Side-chain swaps in a nanobody against a pentatricopeptide repeat protein

The target was a mitochondrial pentatricopeptide repeat-containing protein from Pentapetalae.

Target sequence: MTLYMPLFKACTTLRSLTRLHAHLTVTGLQKDPLASTKLIESYSQMGSVQTSRLVFDQFPNPDSFMWGVLIKCYVWNGLFEEAISVYQNMLERLAELNQFVFPSVLRACSAINDLRMGKKVHAMIVKSGFESDP

Starting nanobody, numbered sequentially along the chain: QVQLQESGGGLVQAGGSLRLSCAASGTISSIGETGWYRQAPGKERELVAGILVTGFALYADSVKSRFTISRDNAKNTVYLQMNSLKPEDTAVYYCAAGARGRKYRLYWGQGTQVTVSS

The predicted pose of the binder on its target:
């Protein structure tokens, strides 16, 4: 299952990452949430955030960690309104949140000066018992 | 400014075919990674197919082998060939693509209706 993770370190170009992606797809390993989450992250790091979104949208039942990684990818690429929209969709679909998501959403709220959403996120942090980062 | 224009939707009988187009225009040198999505009444928007600039394609399981996504970089256009259409394929189809002008942005088209009758 995790034997493919070192192969991501060898991917230094979009072309090599795409070859690894194709290999994972042909072998069915992209159905492993870890593989798909790493693909999402890796494509975003290479500036291809739409590919990260395509990988995410192909995955049938993303967990809270995968949602959080997608939100982080949008924030990394300056897509703040989109990051907030993804967060709202996540809230509609998931009963439990991973605290990993909150720093990214707060950063997006700050970047577009959305005080109302920022307050809602802060209230969710308090409600969930996570009072870690600002 | 970048705009995405979907076309090729319409009414077709079950078992028939349609070809959707997503053409990019404006201040873009080439269309980037592109996805076709659909939304049926009362349902959430779902990915149907995607294509990377490398040519690698992804498909939803529900349309695999029936739909083919392709790109024509000279025309800044992405196509979705839809064969063996079923009534459950009825939806508004949207394209979405990444593009870079001054900064990277994600763009959505306005949608094109596909209706499959029995």
């Amino acid at each position: 299952m995790t034997l493919y993770m070192p192969l991501f370190k060898a991917c230094t170009t979009l072309r090599s990452l795409t070859r690894l992606h194709a290999h994972l797809t042909v072998t069915g390993l992209q159905k492993d949430p870890l593989a798909s989450t790493k693909l999402i992250e890796s494509y975003s790091q290479m500036g291809s955030v739409q590919t990260s979104r395509l990988v995410f949208d192909q995955f049938p039942n993303p967990d809270s960690f995968m949602w959080g990684v997608l939100i982080k990818c949008y924030v990394w690429n300056g897509l703040f309104e989109e990051a907030i929209s993804v967060y709202q969709n996540m809230l509609e679909r998931l009963a439990e949140l991973n605290q990993f998501v909150f720093p990214s959403v707060l950063r997006a709220c700050s970047a577009i000066n959305d005080l109302r959403m920022g307050k809602k996120v802060h209230a969710m942090i308090v409600k969930s018992g996570f009072e870690s980062d600002p | 400014q970048v705009q995405l224009q979907e076309s090729g939707g319409g009414l077709v009988q079950a078992g028939g075919s349609l070809r959707l187009s997503c053409a990019a225009s404006g201040t873009i040198s080439s269309i980037g990674e592109t996805g076709w999505y659909r939304q049926a009444p009362g349902k959430e928007r779902e990915l149907v197919a995607g294509i990377l600039v490398t040519g690698f394609a992804l498909y939803a399981d529900s349309v695999k082998s029936r739909f083919t996504i392709s790109r024509d970089n000279a025309k800044n256009t992405v196509y979705l060939q839809m064969n063996s259409l079923k009534p459950e394929d009825t939806a508004v189809y949207y394209c979405a693509a990444g593009a870079r002008g001054r900064k990277y942005r994600l763009y959505w088209g306005q949608g094109t209706q596909v209706t499959v009758s029995s």

All structures and binding effects below came from computation, and none from measurement.

Round 1. V53I, F56K, L58I and L106I together scored far below the starting design, which remained the template (the running best). The variant could not be placed reliably on the target. In the template, CDR2 Phe56 had packed against target Thr18, His21 and Ala22, Leu58 against target Leu54 and Gln58, and CDR3 Leu106 against target Gln50, Tyr74 and Leu79. Val53 had only grazed target Leu14. Trading an aromatic ring for a charged lysine may have been costly, but no swap was isolated.

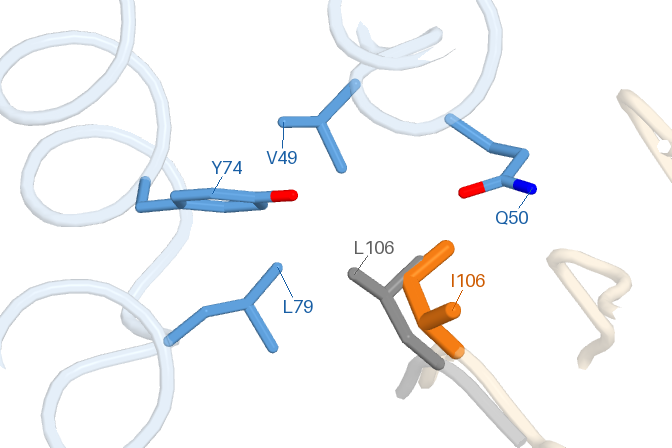
L106I with the variant laid onto the earlier pose, showing the old side chain in gray, the new one in orange and target Val49, Gln50, Tyr74 and Leu79 in blue. Dashes in these pictures mark polar contacts in a single prediction; the text counts only contacts that most of the models share.

Round 2. E33D, in CDR1, was predicted to be deleterious and was dropped. Glu33 had hydrogen-bonded to target Ser48 and packed on Gln50. Asp33 kept that packing but bonded to target Thr51 instead, while binder Thr54 gained contact with target Leu14. The charge was unchanged, so glutamate's longer reach probably mattered.

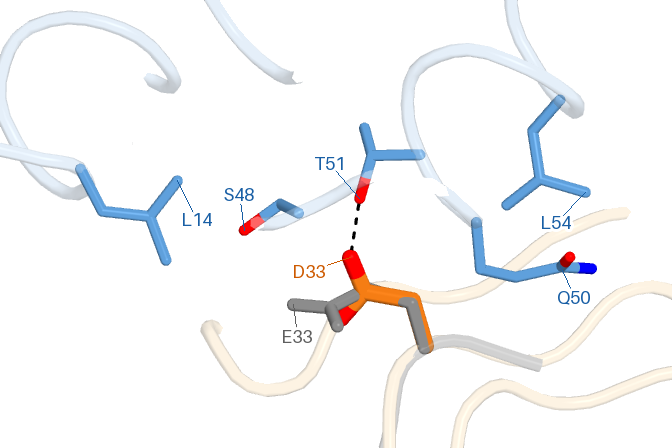
E33D beside target Ser48, Gln50 and Thr51.

Round 3. With A97L, computed binding went down sharply, and the template stood. CDR3 Ala97 had only brushed target Gln50, yet the leucine variant had no dependable pose. So faint a contact did not explain the loss.

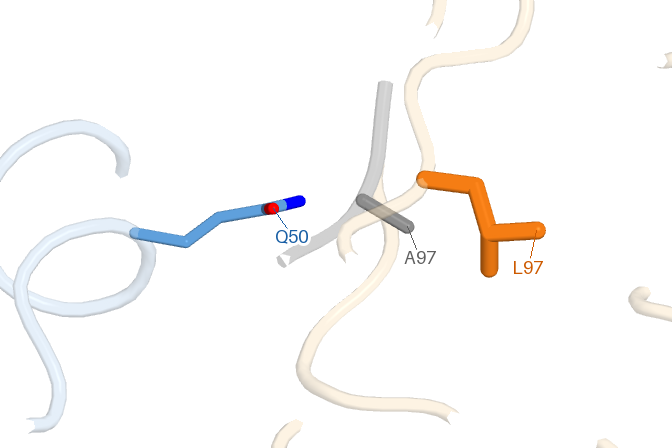
A97L beside target Gln50.

Round 4. The combination of T34W, L52Y, L58I and Y59H was far inferior by the score and was discarded. No binding mode was clearly defined. In the template, Leu52 had rested on target Tyr43 and Thr51, Leu58 on target Leu54 and Gln58, and Tyr59 had made a backbone hydrogen bond to that same Gln58. CDR1 Thr34 had lain at the edge of target Leu54. The large rings introduced at 34 and 52 could have crowded this surface, though their effects were not separated from the rest.

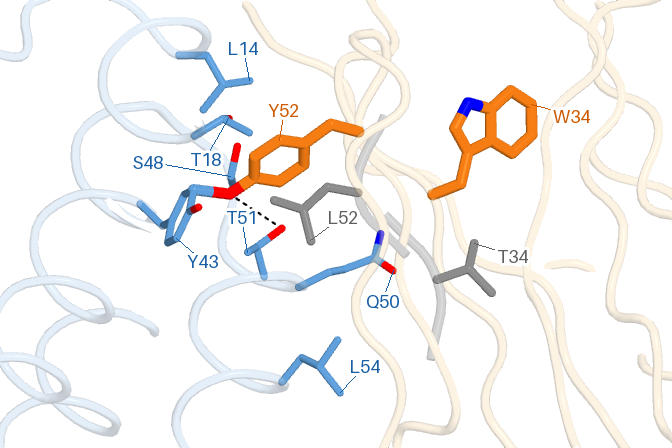
L52Y and T34W near target Tyr43, Thr51 and Leu54.

Round 5. L52M was expected to reduce affinity, so leucine stayed. The methionine variant's placement was uncertain. Both side chains are hydrophobic, which suggested that the packing of Leu52 against target Tyr43 and Thr51 depended on its compact, branched shape.

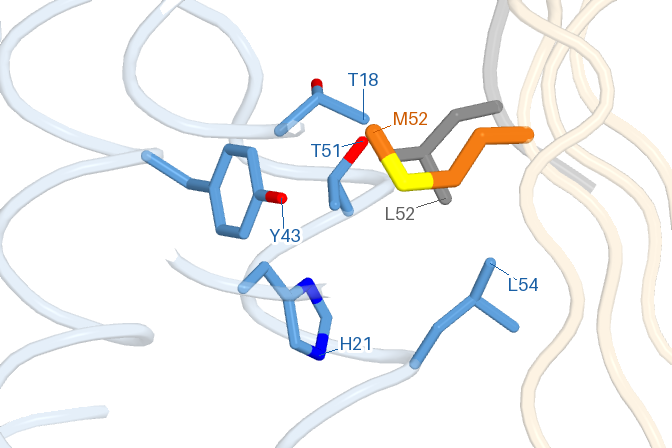
L52M beside target Tyr43 and Thr51.

Round 6. V53I alone was predicted to be neutral and was not adopted. Like valine, Ile53 made only glancing contact with target Leu14, so the extra methylene apparently found little to pack against. This also made V53I an unlikely sole cause of the loss in round 1.

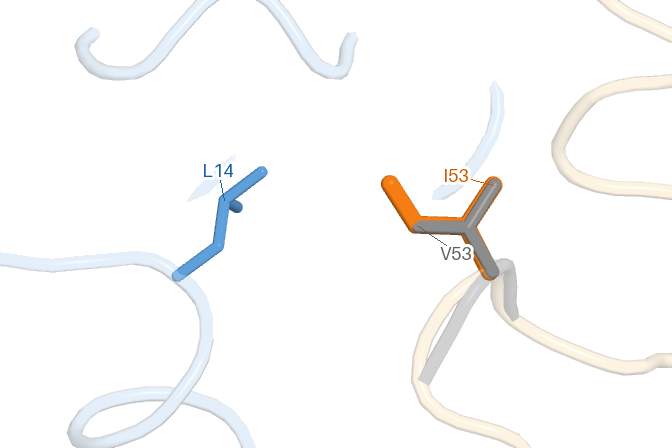
V53I beside target Leu14.

Round 7. G35N with Y104A scored far below the template, and neither was kept. The model offered no trustworthy pose. CDR3 Tyr104 had covered target Val49 and Leu79 and hydrogen-bonded to the Gln50 backbone, a role alanine is too small to fill. CDR1 Gly35 had skimmed target Gln50 and Leu54, where an added side chain might not fit. Either swap could have contributed.

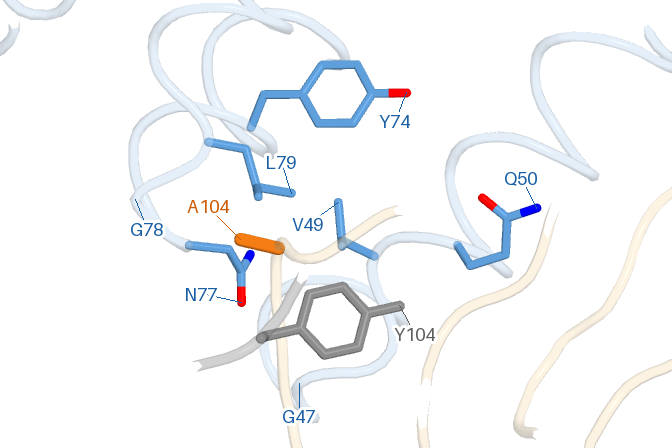
Y104A with the variant laid onto the earlier pose, near target Val49, Gln50 and Leu79.

Round 8. I51L, L52Y, F56L and L106I were jointly predicted to be strongly deleterious and were set aside. The binder's position was left unresolved. Ile51 had hardly met target Leu54, but the other swaps altered established packing: Leu52 on target Tyr43 and Thr51, Phe56 on the target helix bearing Thr18, His21 and Ala22, and Leu106 on target Gln50, Tyr74 and Leu79. Staying largely hydrophobic was apparently not enough.

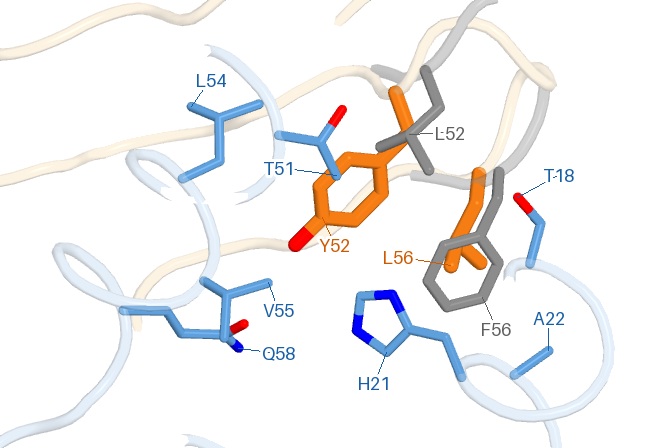
L52Y and F56L near target Thr18, His21, Ala22 and Thr51.

Round 9. Computed binding went far down with L58Y and L106F, leaving the template unchanged. No reliable complex emerged. Leu58 had fitted against target Leu54 and Gln58, and Leu106 against target Gln50, Tyr74 and Leu79. One or both sites may have been poorly shaped for a broad, rigid ring.

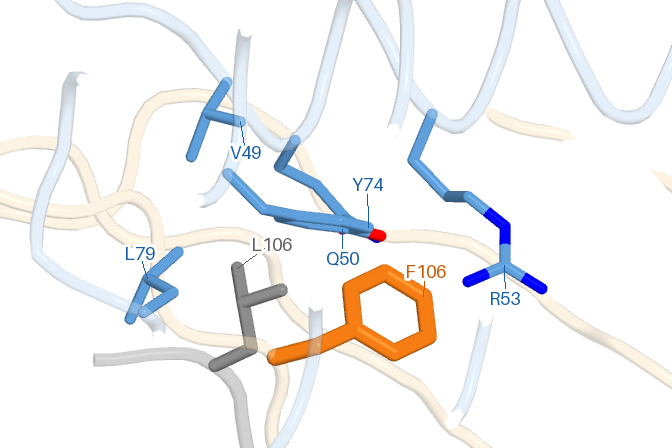
L106F with the variant laid onto the earlier pose, near target Gln50, Tyr74 and Leu79.

Round 10. K103R scored about level with the template and was not taken up. CDR3 Lys103 had no lasting contact with the target, and Arg103 just reached target Gly78. Keeping the positive charge at a peripheral site plausibly changed little.

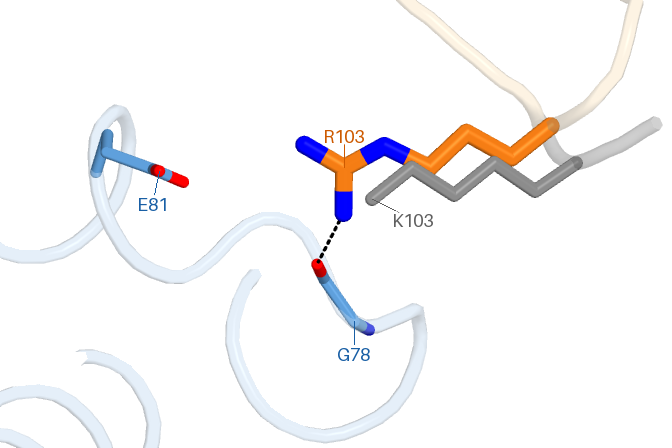
K103R near target Gly78 and Glu81.

Round 11. G32T, A96N, A97H and Y104T together were far superior by the score, and this variant became the template. The pose shifted. Gly32 had made no steady contact, whereas Thr32 packed on target Leu14 and hydrogen-bonded to Ser48 and the Gly47 backbone. Binder Glu33 exchanged its bond to target Ser48 for packing there and for bonds to the backbone of Val49 and Gln50. Framework Tyr37 left target Asp57.

Asn96 kept alanine's backbone bond to target Gln50, and His97 still only brushed that residue. Thr104 gave up the tyrosine's contacts and merely grazed target Gly78. Better anchoring of CDR1 on the target's Gly47–Ser48 loop was a plausible source of the gain, but the swaps were not tested separately.

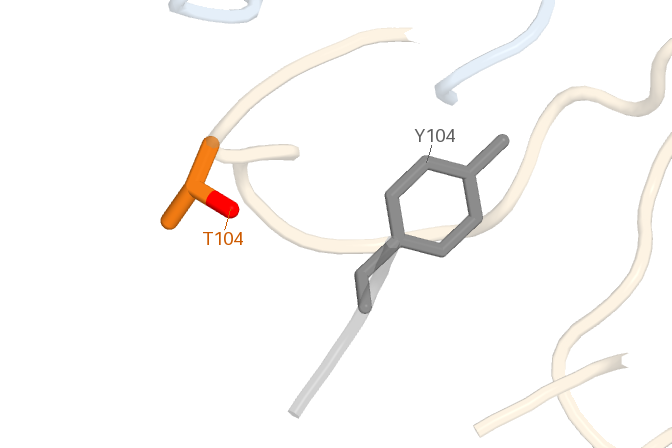
Y104T with the old binder laid onto the new pose and no target residue close enough to be drawn.

Round 12. T54G plus G98F was expected to reduce affinity greatly and was not retained. The variant lacked a credible pose. CDR2 Thr54 had packed on target Leu14, and glycine left no side chain to do so. CDR3 Gly98 had lain lightly against target Gly47 and Gln50, perhaps with too little room for phenylalanine. The two effects could not be told apart.

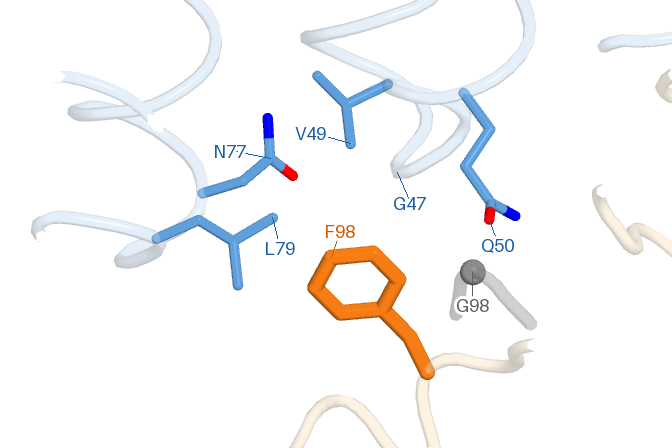
G98F with the variant laid onto the earlier pose, near target Gly47 and Gln50.

Round 13. I28T scored far below the template, so isoleucine stayed. Neither side chain at this CDR1 position held a contact with the target, but the pose moved. Binder Thr32 lost its bonds to target Gly47 and Ser48, while the earlier Glu33–Ser48 and Tyr37–Asp57 pairings between binder and target returned. Hydrophobic Ile28 may have supported the loop shape needed for the newer pose.

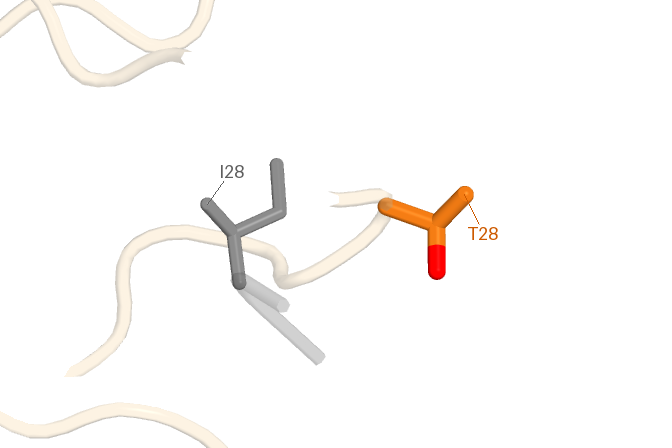
I28T with the old binder laid onto the new pose and no target residue near enough to appear.

Round 14. N96A with K103R was predicted to be beneficial, and both entered the template. Ala96 preserved the backbone bond to target Gln50, which needs no polar side chain. Lys103 had bonded backbone to backbone with target Asn77, whereas Arg103 only skimmed Gly78. Binder Thr104 now packed on and bonded to target Asn77, and Leu106 gained packing on target Gln50. Against this, Thr32 lost its bonds to target Gly47 and Ser48, and binder Ala99 lost its backbone bond to Gly47. K103R had been neutral on the earlier template, and this mixed exchange did not show which swap helped.

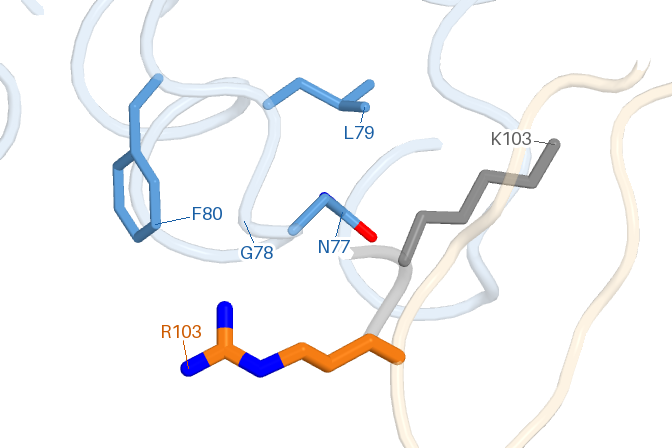
K103R near target Asn77 and Gly78.

Round 15. Computed binding went up with T104Y, which was carried forward. Thr104 had engaged target Asn77, while the restored tyrosine spread across Gly47, Val49, Asn77 and Leu79. Binder Thr32 regained its bond to the target Gly47 backbone, although Glu33 lost a bond to target Gln50 and Phe56 lost its packing on target Ala22. Broader coverage of this partly hydrophobic patch probably outweighed those losses, suggesting that round 11 had gained despite Y104T.

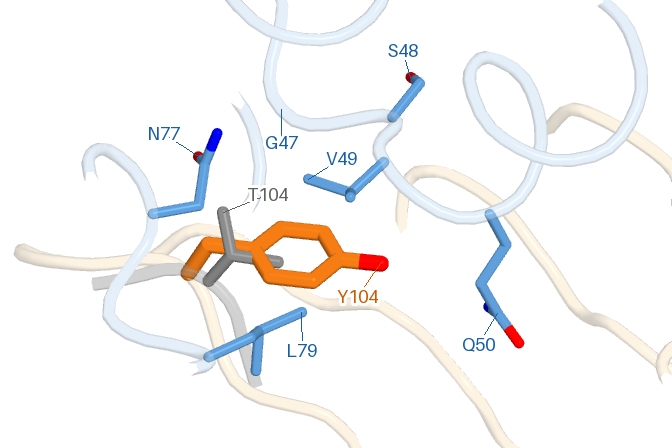
T104Y among target Gly47, Val49, Asn77 and Leu79.

Round 16. G50T and V53P, both in CDR2, left computed binding essentially unchanged and were not adopted. Gly50 had just touched target Leu54, while Thr50 packed on target Gln50 and Leu54 and hydrogen-bonded to Thr51. Pro53 stayed marginal to target Leu14. Binder Leu58 gained packing on target Val55 and Gln58, but Leu52, Thr54 and Leu106 lost theirs on target Thr51, Leu14 and Leu79, respectively. The gains and losses seemed to cancel.

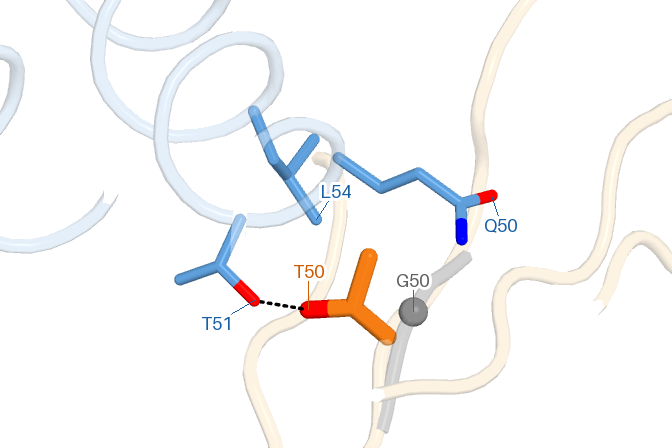
G50T beside target Gln50, Thr51 and Leu54.

The round 15 template was the best overall. It differed from the start by G32T, A97H and K103R, scored far above it and had a confidently predicted interface.

Final nanobody: QVQLQESGGGLVQAGGSLRLSCAASGTISSITETGWYRQAPGKERELVAGILVTGFALYADSVKSRFTISRDNAKNTVYLQMNSLKPEDTAVYYCAHGARGRRYRLYWGQGTQVTVSS

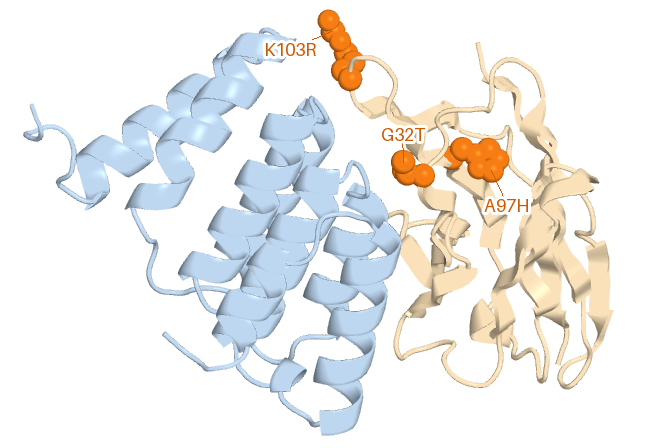
The whole final complex, with the target in pale blue, the binder in pale orange and side chains that differ from the start as orange spheres.

The predictions favored a binder that hydrogen-bonded to the target's Gly47–Thr51 stretch and packed on either side of it. The polar core used binder Thr32, the long acidic Glu33, framework Tyr37 and the backbone of Ala96. In CDR3, the aromatic Tyr104 was preferred over threonine for covering target Val49 and Leu79, with Leu106 alongside. In CDR2, branched Leu52 suited target Leu14, Tyr43 and Thr51. Binder Thr54, Phe56 and Leu58 completed the packing on the target helices, although their roles were tested only in combinations. His97 accompanied the large gain without a clear contact role, and positions 53 and 103 tolerated conservative swaps.

The predictions argued against shortening Glu33, putting methionine at 52 or leucine at 97, and replacing Ile28 with polar threonine even though it made no steady target contact. With less certainty, they also disfavored adding bulk at Gly35 or Gly98 and replacing the interface leucines with aromatic rings.